# Editing a nanobody against adaptor related protein complex 2 subunit mu 1

Our target is adaptor related protein complex 2 subunit mu 1.

Target sequence: MIGGLFIYNHKGEVLISRVYRDDIGRNAVDAFRVNVIHARQQVRSPVTNIARTSFFHVKRSNIWLAAVTKQNVNAAMVFEFLYKMCDVMAAYFGKISEENIKNNFVLIYELLDGEAGGLARQRA

Starting nanobody, numbered sequentially along its chain: DVQLQESGGGSVQAGGSLTLSCTASGLWSQIAITGWYRQAPGKERELIATILRSGTITYKDSVQGRFIITRDNTGDNTKSTVTLQMNRLKPEDTAVYYCNTVKARTLTLTWGQGTRVTVSS

Predicted structure:
Amino acid sequence: MIGGLFIYNHKGEVLISRVYRDDIGRNAVDAFRVNVIHARQQVRSPVTNIARTSFFHVKRSNIWLAAVTKQNVNAAMVFEFLYKMCDVMAAYFGKISEENIKNNFVLIYELLDGEAGGLARQRA
Amino acid sequence: DVQLQESGGGSVQAGGSLTLSCTASGLWSQIAITGWYRQAPGKERELIATILRSGTITYKDSVQGRFIITRDNTGDNTKSTVTLQMNRLKPEDTAVYYCNTVKARTLTLTWGQGTRVTVSS
Repeated sequence: MIGGLFIYNHKGEVLISRVYRDDIGRNAVDAFRVNVIHARQQVRSPVTNIARTSFFHVKRSNIWLAAVTKQNVNAAMVFEFLYKMCDVMAAYFGKISEENIKNNFVLIYELLDGEAGGLARQRA
Repeated sequence: DVQLQESGGGSVQAGGSLTLSCTASGLWSQIAITGWYRQAPGKERELIATILRSGTITYKDSVQGRFIITRDNTGDNTKSTVTLQMNRLKPEDTAVYYCNTVKARTLTLTWGQGTRVTVSS
């Protein structure tokens, strides 16, 4: 089960924050920013583990989408969701950019608010 | 898979009206977003109207006040229909109109085949 989903700009500022489980807090959000976005060397793996927390990410342009969990999950299903999220955003407001995300919060949260059950059940 | 059926396109004189329909399998509550797009010859496809599962509606400025998107929330659980009532049509509304849906749980995005609308002056 995914504990949270965050979208960051190129500076590591959070544009979208959706927390599904109470075991995901501010320290997870900060850890991704420091260890992936601001890493001294480009992080090559889309999966990062820090302090028993797993981060699954995709980058589109200068925007980072990260799914975060402290639970065991099917990684392929998490990435499928992240890719589909990107596809929907591109279809409905075009380029995945900070400006377009800020102008479309209602649509983005609609996608995320219907998702907790789907992410928890992920296809076998 | 979700199947989309668009209908209602055709030819009309400027000032006329047309109603487009988009029918998808399943309950309306399983669809997070329905969008209407259009593509005029030589132009990029553009989003012109959306309705979210929550009922929130957005229109592109060029159609605001002339086009009305509605969703039938009262049907049975086998189909859901979204309509686009297009009023006071102008020649610049001539395009192929596409319906698009996004499933709430899977984020599956589905496009219709398109229906042509021609508005003559």

Every structure and binding effect we discuss is a computed prediction rather than a measurement.

## The three CDR loops

We begin in the binder's CDR3 with Ala104Gly. The calculation is indifferent, so we keep the starting design as our parent sequence. Alanine only grazes target Gly114 and Glu115, while glycine makes a hydrogen bond between its backbone and that of Glu115. That new bond brings no clear advantage.

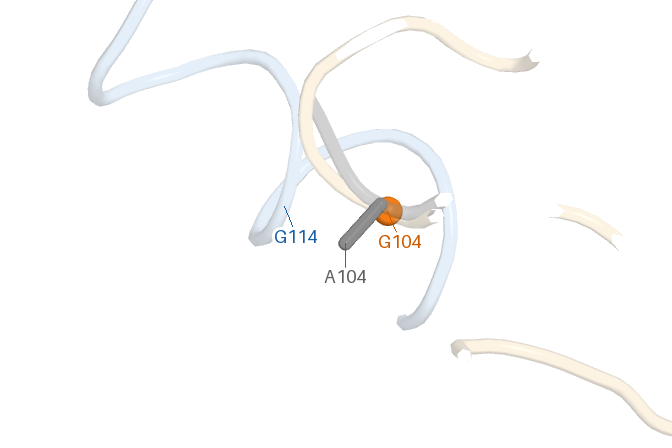
Ala104Gly near target Gly114, with the old side chain in gray, the new residue in orange and the target in blue. Only one of the repeated predictions is pictured each time, with dashes for its possible hydrogen bonds; the text follows the consensus of the predictions, so the two can differ.

Next we pair Gly35Ile in CDR1 with Thr50Met in CDR2, and the variant is strongly disfavored. Both original residues meet target Tyr92, glycine through a backbone hydrogen bond and threonine through packing. The edited binder cannot be placed reliably. Two larger side chains may crowd the tyrosine, but we cannot blame either alone.

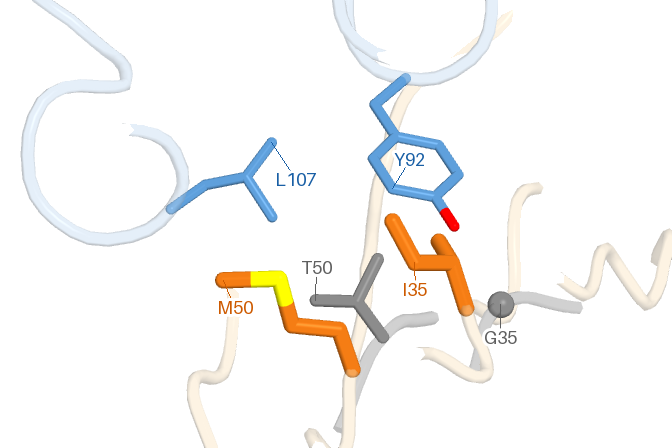
Gly35Ile and Thr50Met beside target Tyr92 and Leu107.

What about Ala32Leu with Thr34Ser, both in CDR1? The calculation disfavors them. Leucine packs against target Glu110 and Leu111, where alanine merely brushed Glu110, and position 34 stays marginal to target Tyr92. However, binder Ile33 loses target Leu111 and binder Tyr37 loses Tyr92, so the new packing may come at its neighbors' expense.

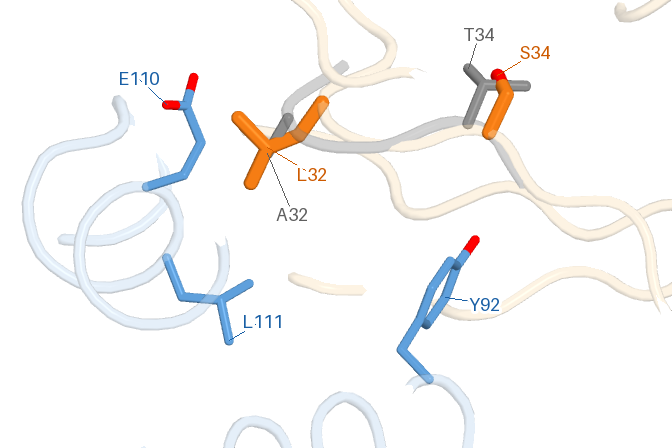
Ala32Leu and Thr34Ser with target Tyr92, Glu110 and Leu111.

In CDR2, Leu52Asn is heavily disfavored. Leucine lies against target Val106, Leu107 and Glu110, whereas asparagine offers only a hydrogen bond to Glu110. Binder Ile33 and Tyr37 again lose those same contacts. A polar bond seems a poor substitute for covering this largely hydrophobic patch.

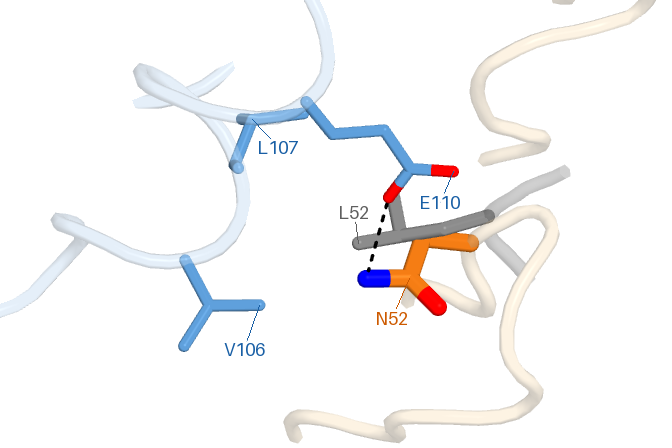
Leu52Asn facing target Val106, Leu107 and Glu110.

Now we combine Thr56Ile in CDR2 with Leu109Glu in CDR3. This variant is favored and becomes the parent sequence. Position 56 still touches target Val106, now with a more hydrophobic side chain, while position 109 leaves target Val88 without finding a steady partner.

The whole binder shifts, giving up backbone-mediated hydrogen bonds with target Ala91 and Tyr92. Its Ala32 settles against target Glu110 and Leu111, and its Arg53 bonds to the Glu110 backbone. Either edit, or both, could be responsible.

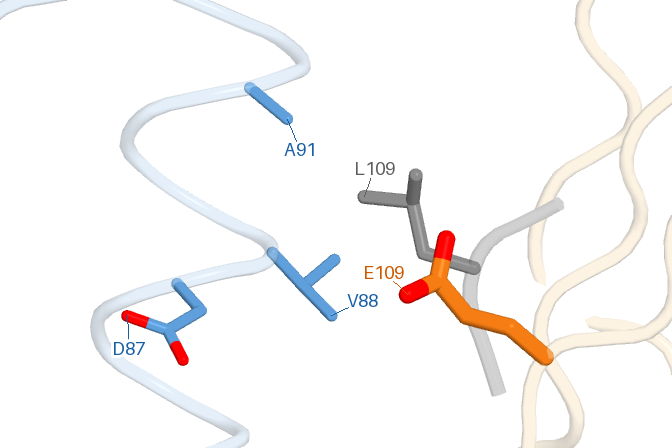
Leu109Glu near target Asp87, Val88 and Ala91.

## Along the target's helices

Val102Ile, in CDR3, is disfavored by the calculation. Valine touches target Val88 and Leu111; isoleucine keeps Val88 but trades Leu111 for Tyr92. Meanwhile, binder Tyr37 and Asn100 lose their contacts with that tyrosine, suggesting that the extra carbon disturbs an existing fit.

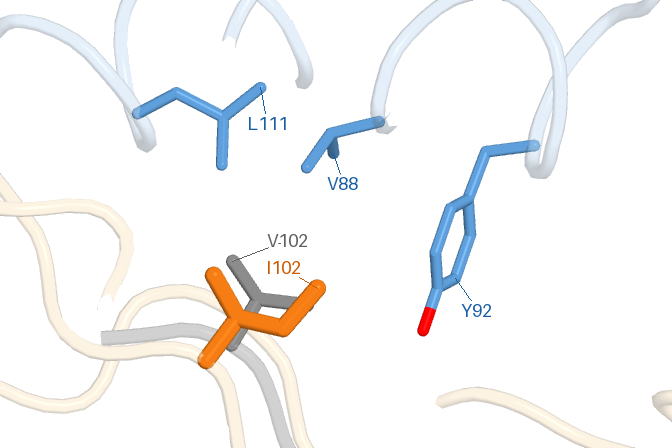
Val102Ile among target Val88, Tyr92 and Leu111.

From the same parent sequence, Ala32Leu with Ile56Leu is strongly disfavored. Before, alanine rests on target Glu110 and Leu111, and isoleucine on target Val106. Afterward, there is no trustworthy arrangement to inspect. Both variants containing Leu32 fare poorly, hinting that a small residue suits this position, though neither isolates it.

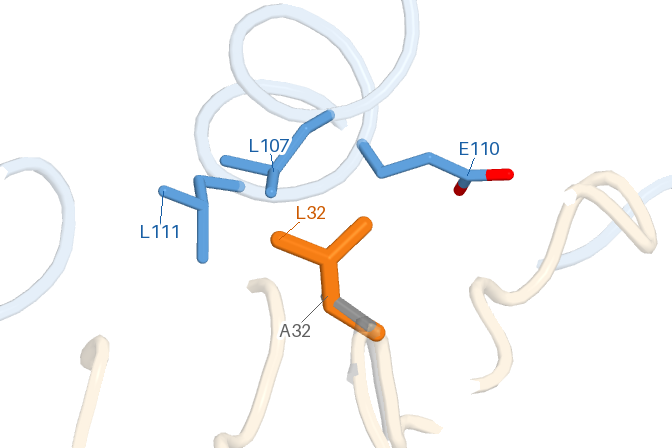
Ala32Leu overlaid on the earlier pose, with target Leu107, Glu110 and Leu111.

Take Ser54Tyr together with Ile56Thr, both in CDR2. The calculation disfavors this pair by a wide margin. Serine's hydrogen bonds to target Glu110 give way to tyrosine packing, and position 56 lets go of target Val106. Binder Arg53 also loses its bond to the Glu110 backbone. Polar and hydrophobic losses may both matter.

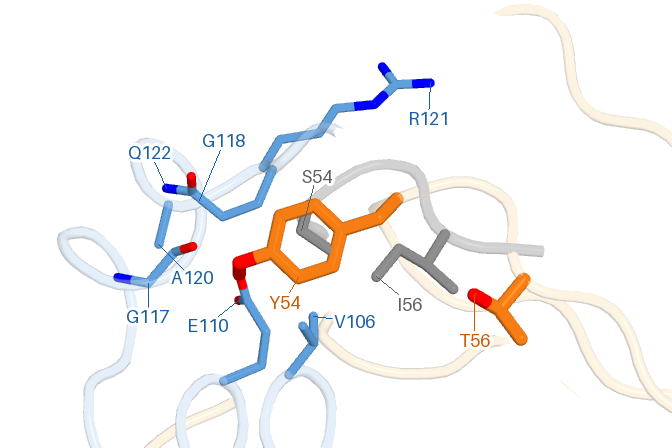
Ser54Tyr and Ile56Thr with target Val106, Glu110 and nearby residues including Arg121.

We return to Ala104Gly on our current parent sequence. This time it is favored, and we carry it forward. Either residue only skims target Glu110, Leu111, Asp113 and Gly114. Elsewhere, binder Gln30 gains target Glu115, while binder Arg105 loses packing with target Leu112 and Asp113. These contacts offer no clear explanation, although glycine's flexibility might suit the shifted pose. Notice that an edit's value depends on its background.

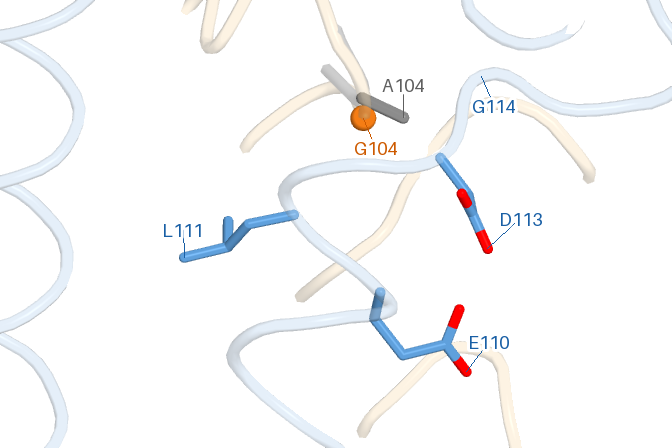
Ala104Gly alongside target Glu110, Leu111, Asp113 and Gly114.

Further along the binder's CDR3, Leu107Tyr is sharply disfavored. Leucine nestles among target Phe81, Lys84, Met85 and Leu111, and with tyrosine the prediction finds no dependable docking. This mostly hydrophobic pocket probably has trouble accommodating a longer, rigid side chain with a polar tip.

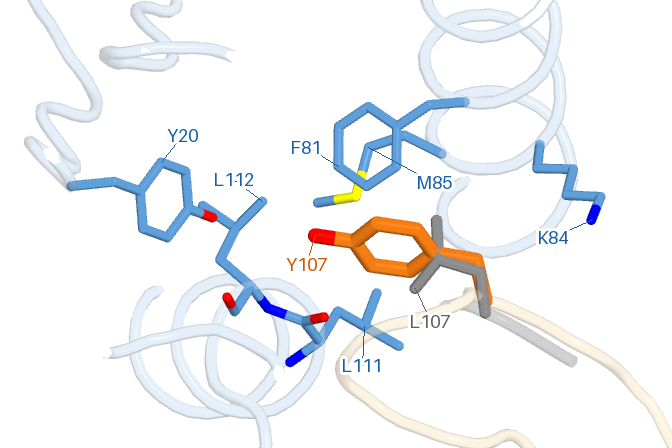
Binder Leu107Tyr overlaid on the earlier pose, with target Tyr20, Phe81, Lys84, Met85, Leu111 and Leu112.

## Around target Tyr92 and Lys84

Back in CDR1, we try Gly35Met. The calculation favors it, so it joins the parent sequence. Glycine by now hardly reaches target Tyr92, methionine has no consistent target partner, and binder Ile33 loses target Leu107 and Leu111. The contacts do not explain the gain. Methionine might improve packing within the nanobody, but that is conjecture.

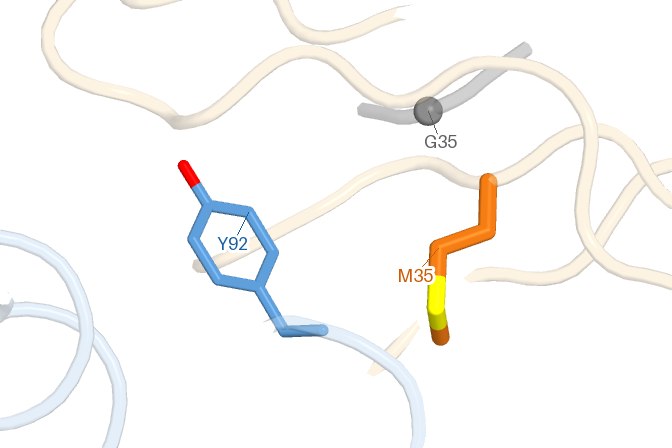
Gly35Met near target Tyr92.

Suppose we restore the starting residue with Glu109Leu. That is strongly disfavored. In the current parent sequence, binder Glu109 lies against target Lys84 and forms a salt bridge with it; with leucine, the binder's placement becomes uncertain. The charge pair, absent when glutamate first arrived, now appears important.

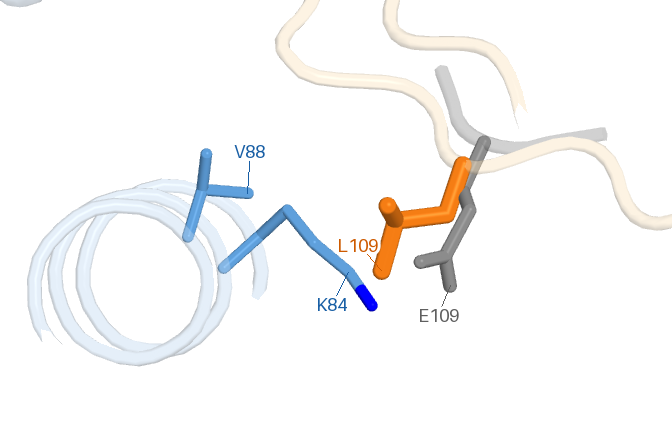
Glu109Leu overlaid on the earlier pose, with target Lys84 and Val88.

Our next edit, Thr50Ile in CDR2, is disfavored. Both side chains touch target Tyr92, but binder Thr58 switches from packing against that tyrosine to hydrogen bonding with it, and binder Glu109 loses packing with target Lys84. Extra bulk may unsettle this area, which would also fit the earlier variant containing Met50.

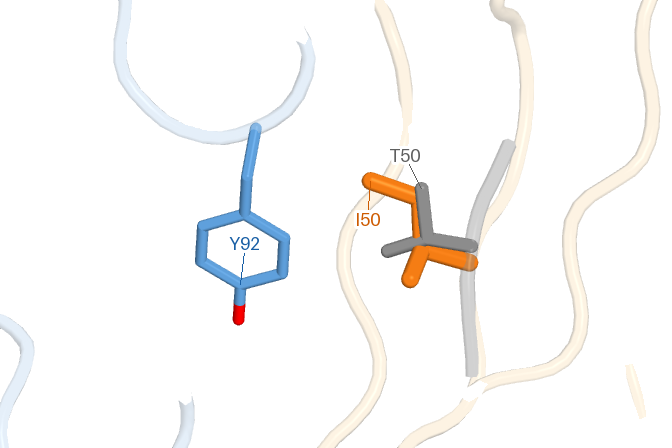
Thr50Ile beside target Tyr92.

Staying in CDR2, we make Leu52His and Arg53Asn, a combination the calculation heavily disfavors. Leucine covers target Tyr92, Val106 and Leu107. Arginine forms a salt bridge with target Glu110 and bonds to the backbones of Glu110 and Asp113. The variant yields no reliable complex, plausibly because it removes both hydrophobic cover and a complementary charge, though we cannot separate the two.

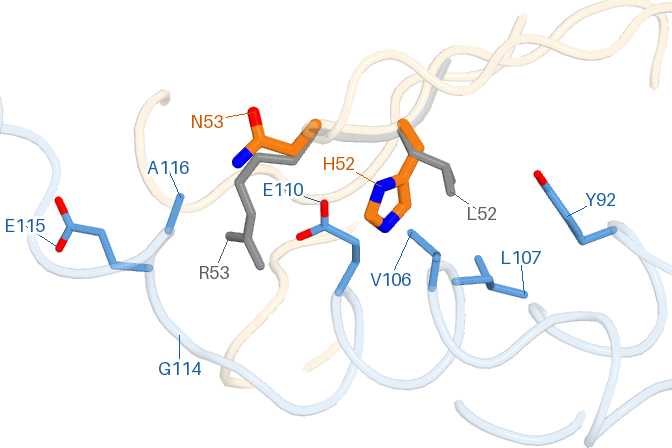
Leu52His and Arg53Asn overlaid on the earlier pose, with target residues including Tyr92, Val106, Leu107 and Glu110.

How does Glu109Trp fare? It is disfavored. Tryptophan spreads across target Lys84, Asp87 and Val88, but cannot reproduce glutamate's salt bridge to Lys84. Taken with the leucine result, this suggests that charge is worth more here than hydrophobic surface.

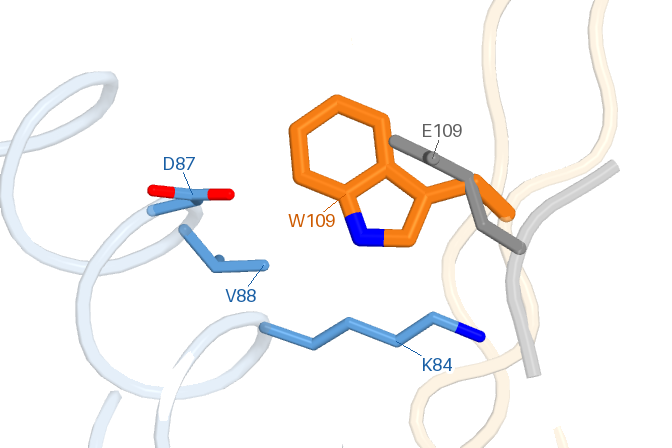
Glu109Trp with target Lys84, Asp87 and Val88.

## The hydrophobic face and its rim

In CDR1, Ile33Glu is disfavored by a large margin. Isoleucine leans on target Tyr92, while the glutamate variant has no convincing placement. A likely cause is the cost of burying a negative charge against a hydrophobic surface.

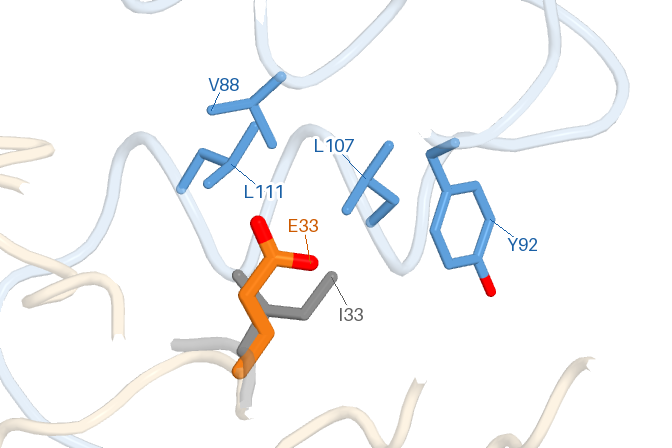
Ile33Glu overlaid on the earlier pose, with target Val88, Tyr92, Leu107 and Leu111.

In CDR3, Arg105Lys comes out about even, so the parent sequence keeps arginine. Both residues touch target Tyr20 and make a backbone-to-backbone hydrogen bond with target Leu111; lysine also reaches target Gly114. Either long, positive side chain apparently serves.

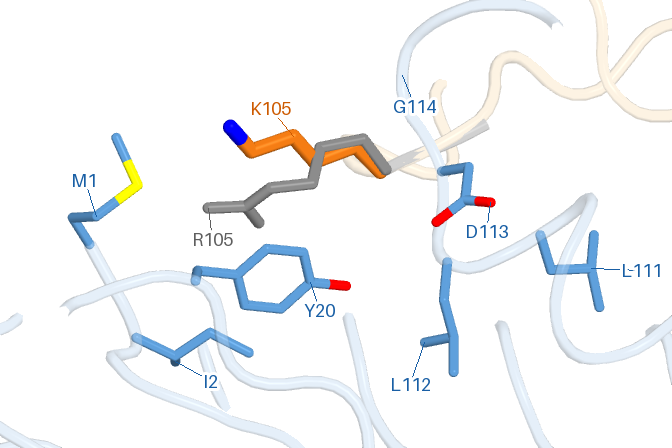
Arg105Lys with target residues including Tyr20, Leu111 and Gly114.

## The whole interface

Our best design carries Gly35Met, Thr56Ile, Ala104Gly and Leu109Glu. The calculation strongly favors it over the start and predicts its interface with confidence.

Final sequence: DVQLQESGGGSVQAGGSLTLSCTASGLWSQIAITMWYRQAPGKERELIATILRSGIITYKDSVQGRFIITRDNTGDNTKSTVTLQMNRLKPEDTAVYYCNTVKGRTLTETWGQGTRVTVSS

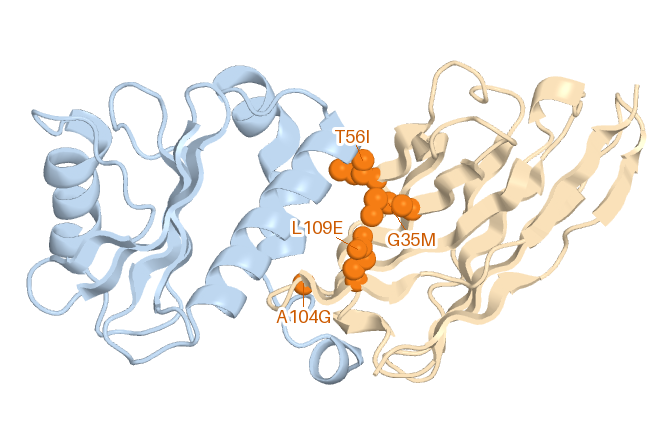
The final complex, with the target pale blue, the binder pale orange and side chains that differ from the start as orange spheres.

So what does this target want? The predictions favor hydrophobic binder side chains across its helices: Ile33 and Leu52 on target Tyr92, Leu52 and Ile56 on target Val106, Val102 on target Val88, and binder Leu107 in the pocket by target Phe81 and Met85.

Around that patch, they favor polar partners, with binder Arg53 and Ser54 meeting target Glu110, and binder Glu109 meeting target Lys84. Binder position 105 accepts arginine or lysine. Binder Met35 and Gly104 are favored in this background despite little direct contact.

Finally, the predictions advise against polar replacements at binder positions 33 and 52, against losing the established charge at 109, and against extra bulk at 50, 102, 107 and possibly 32.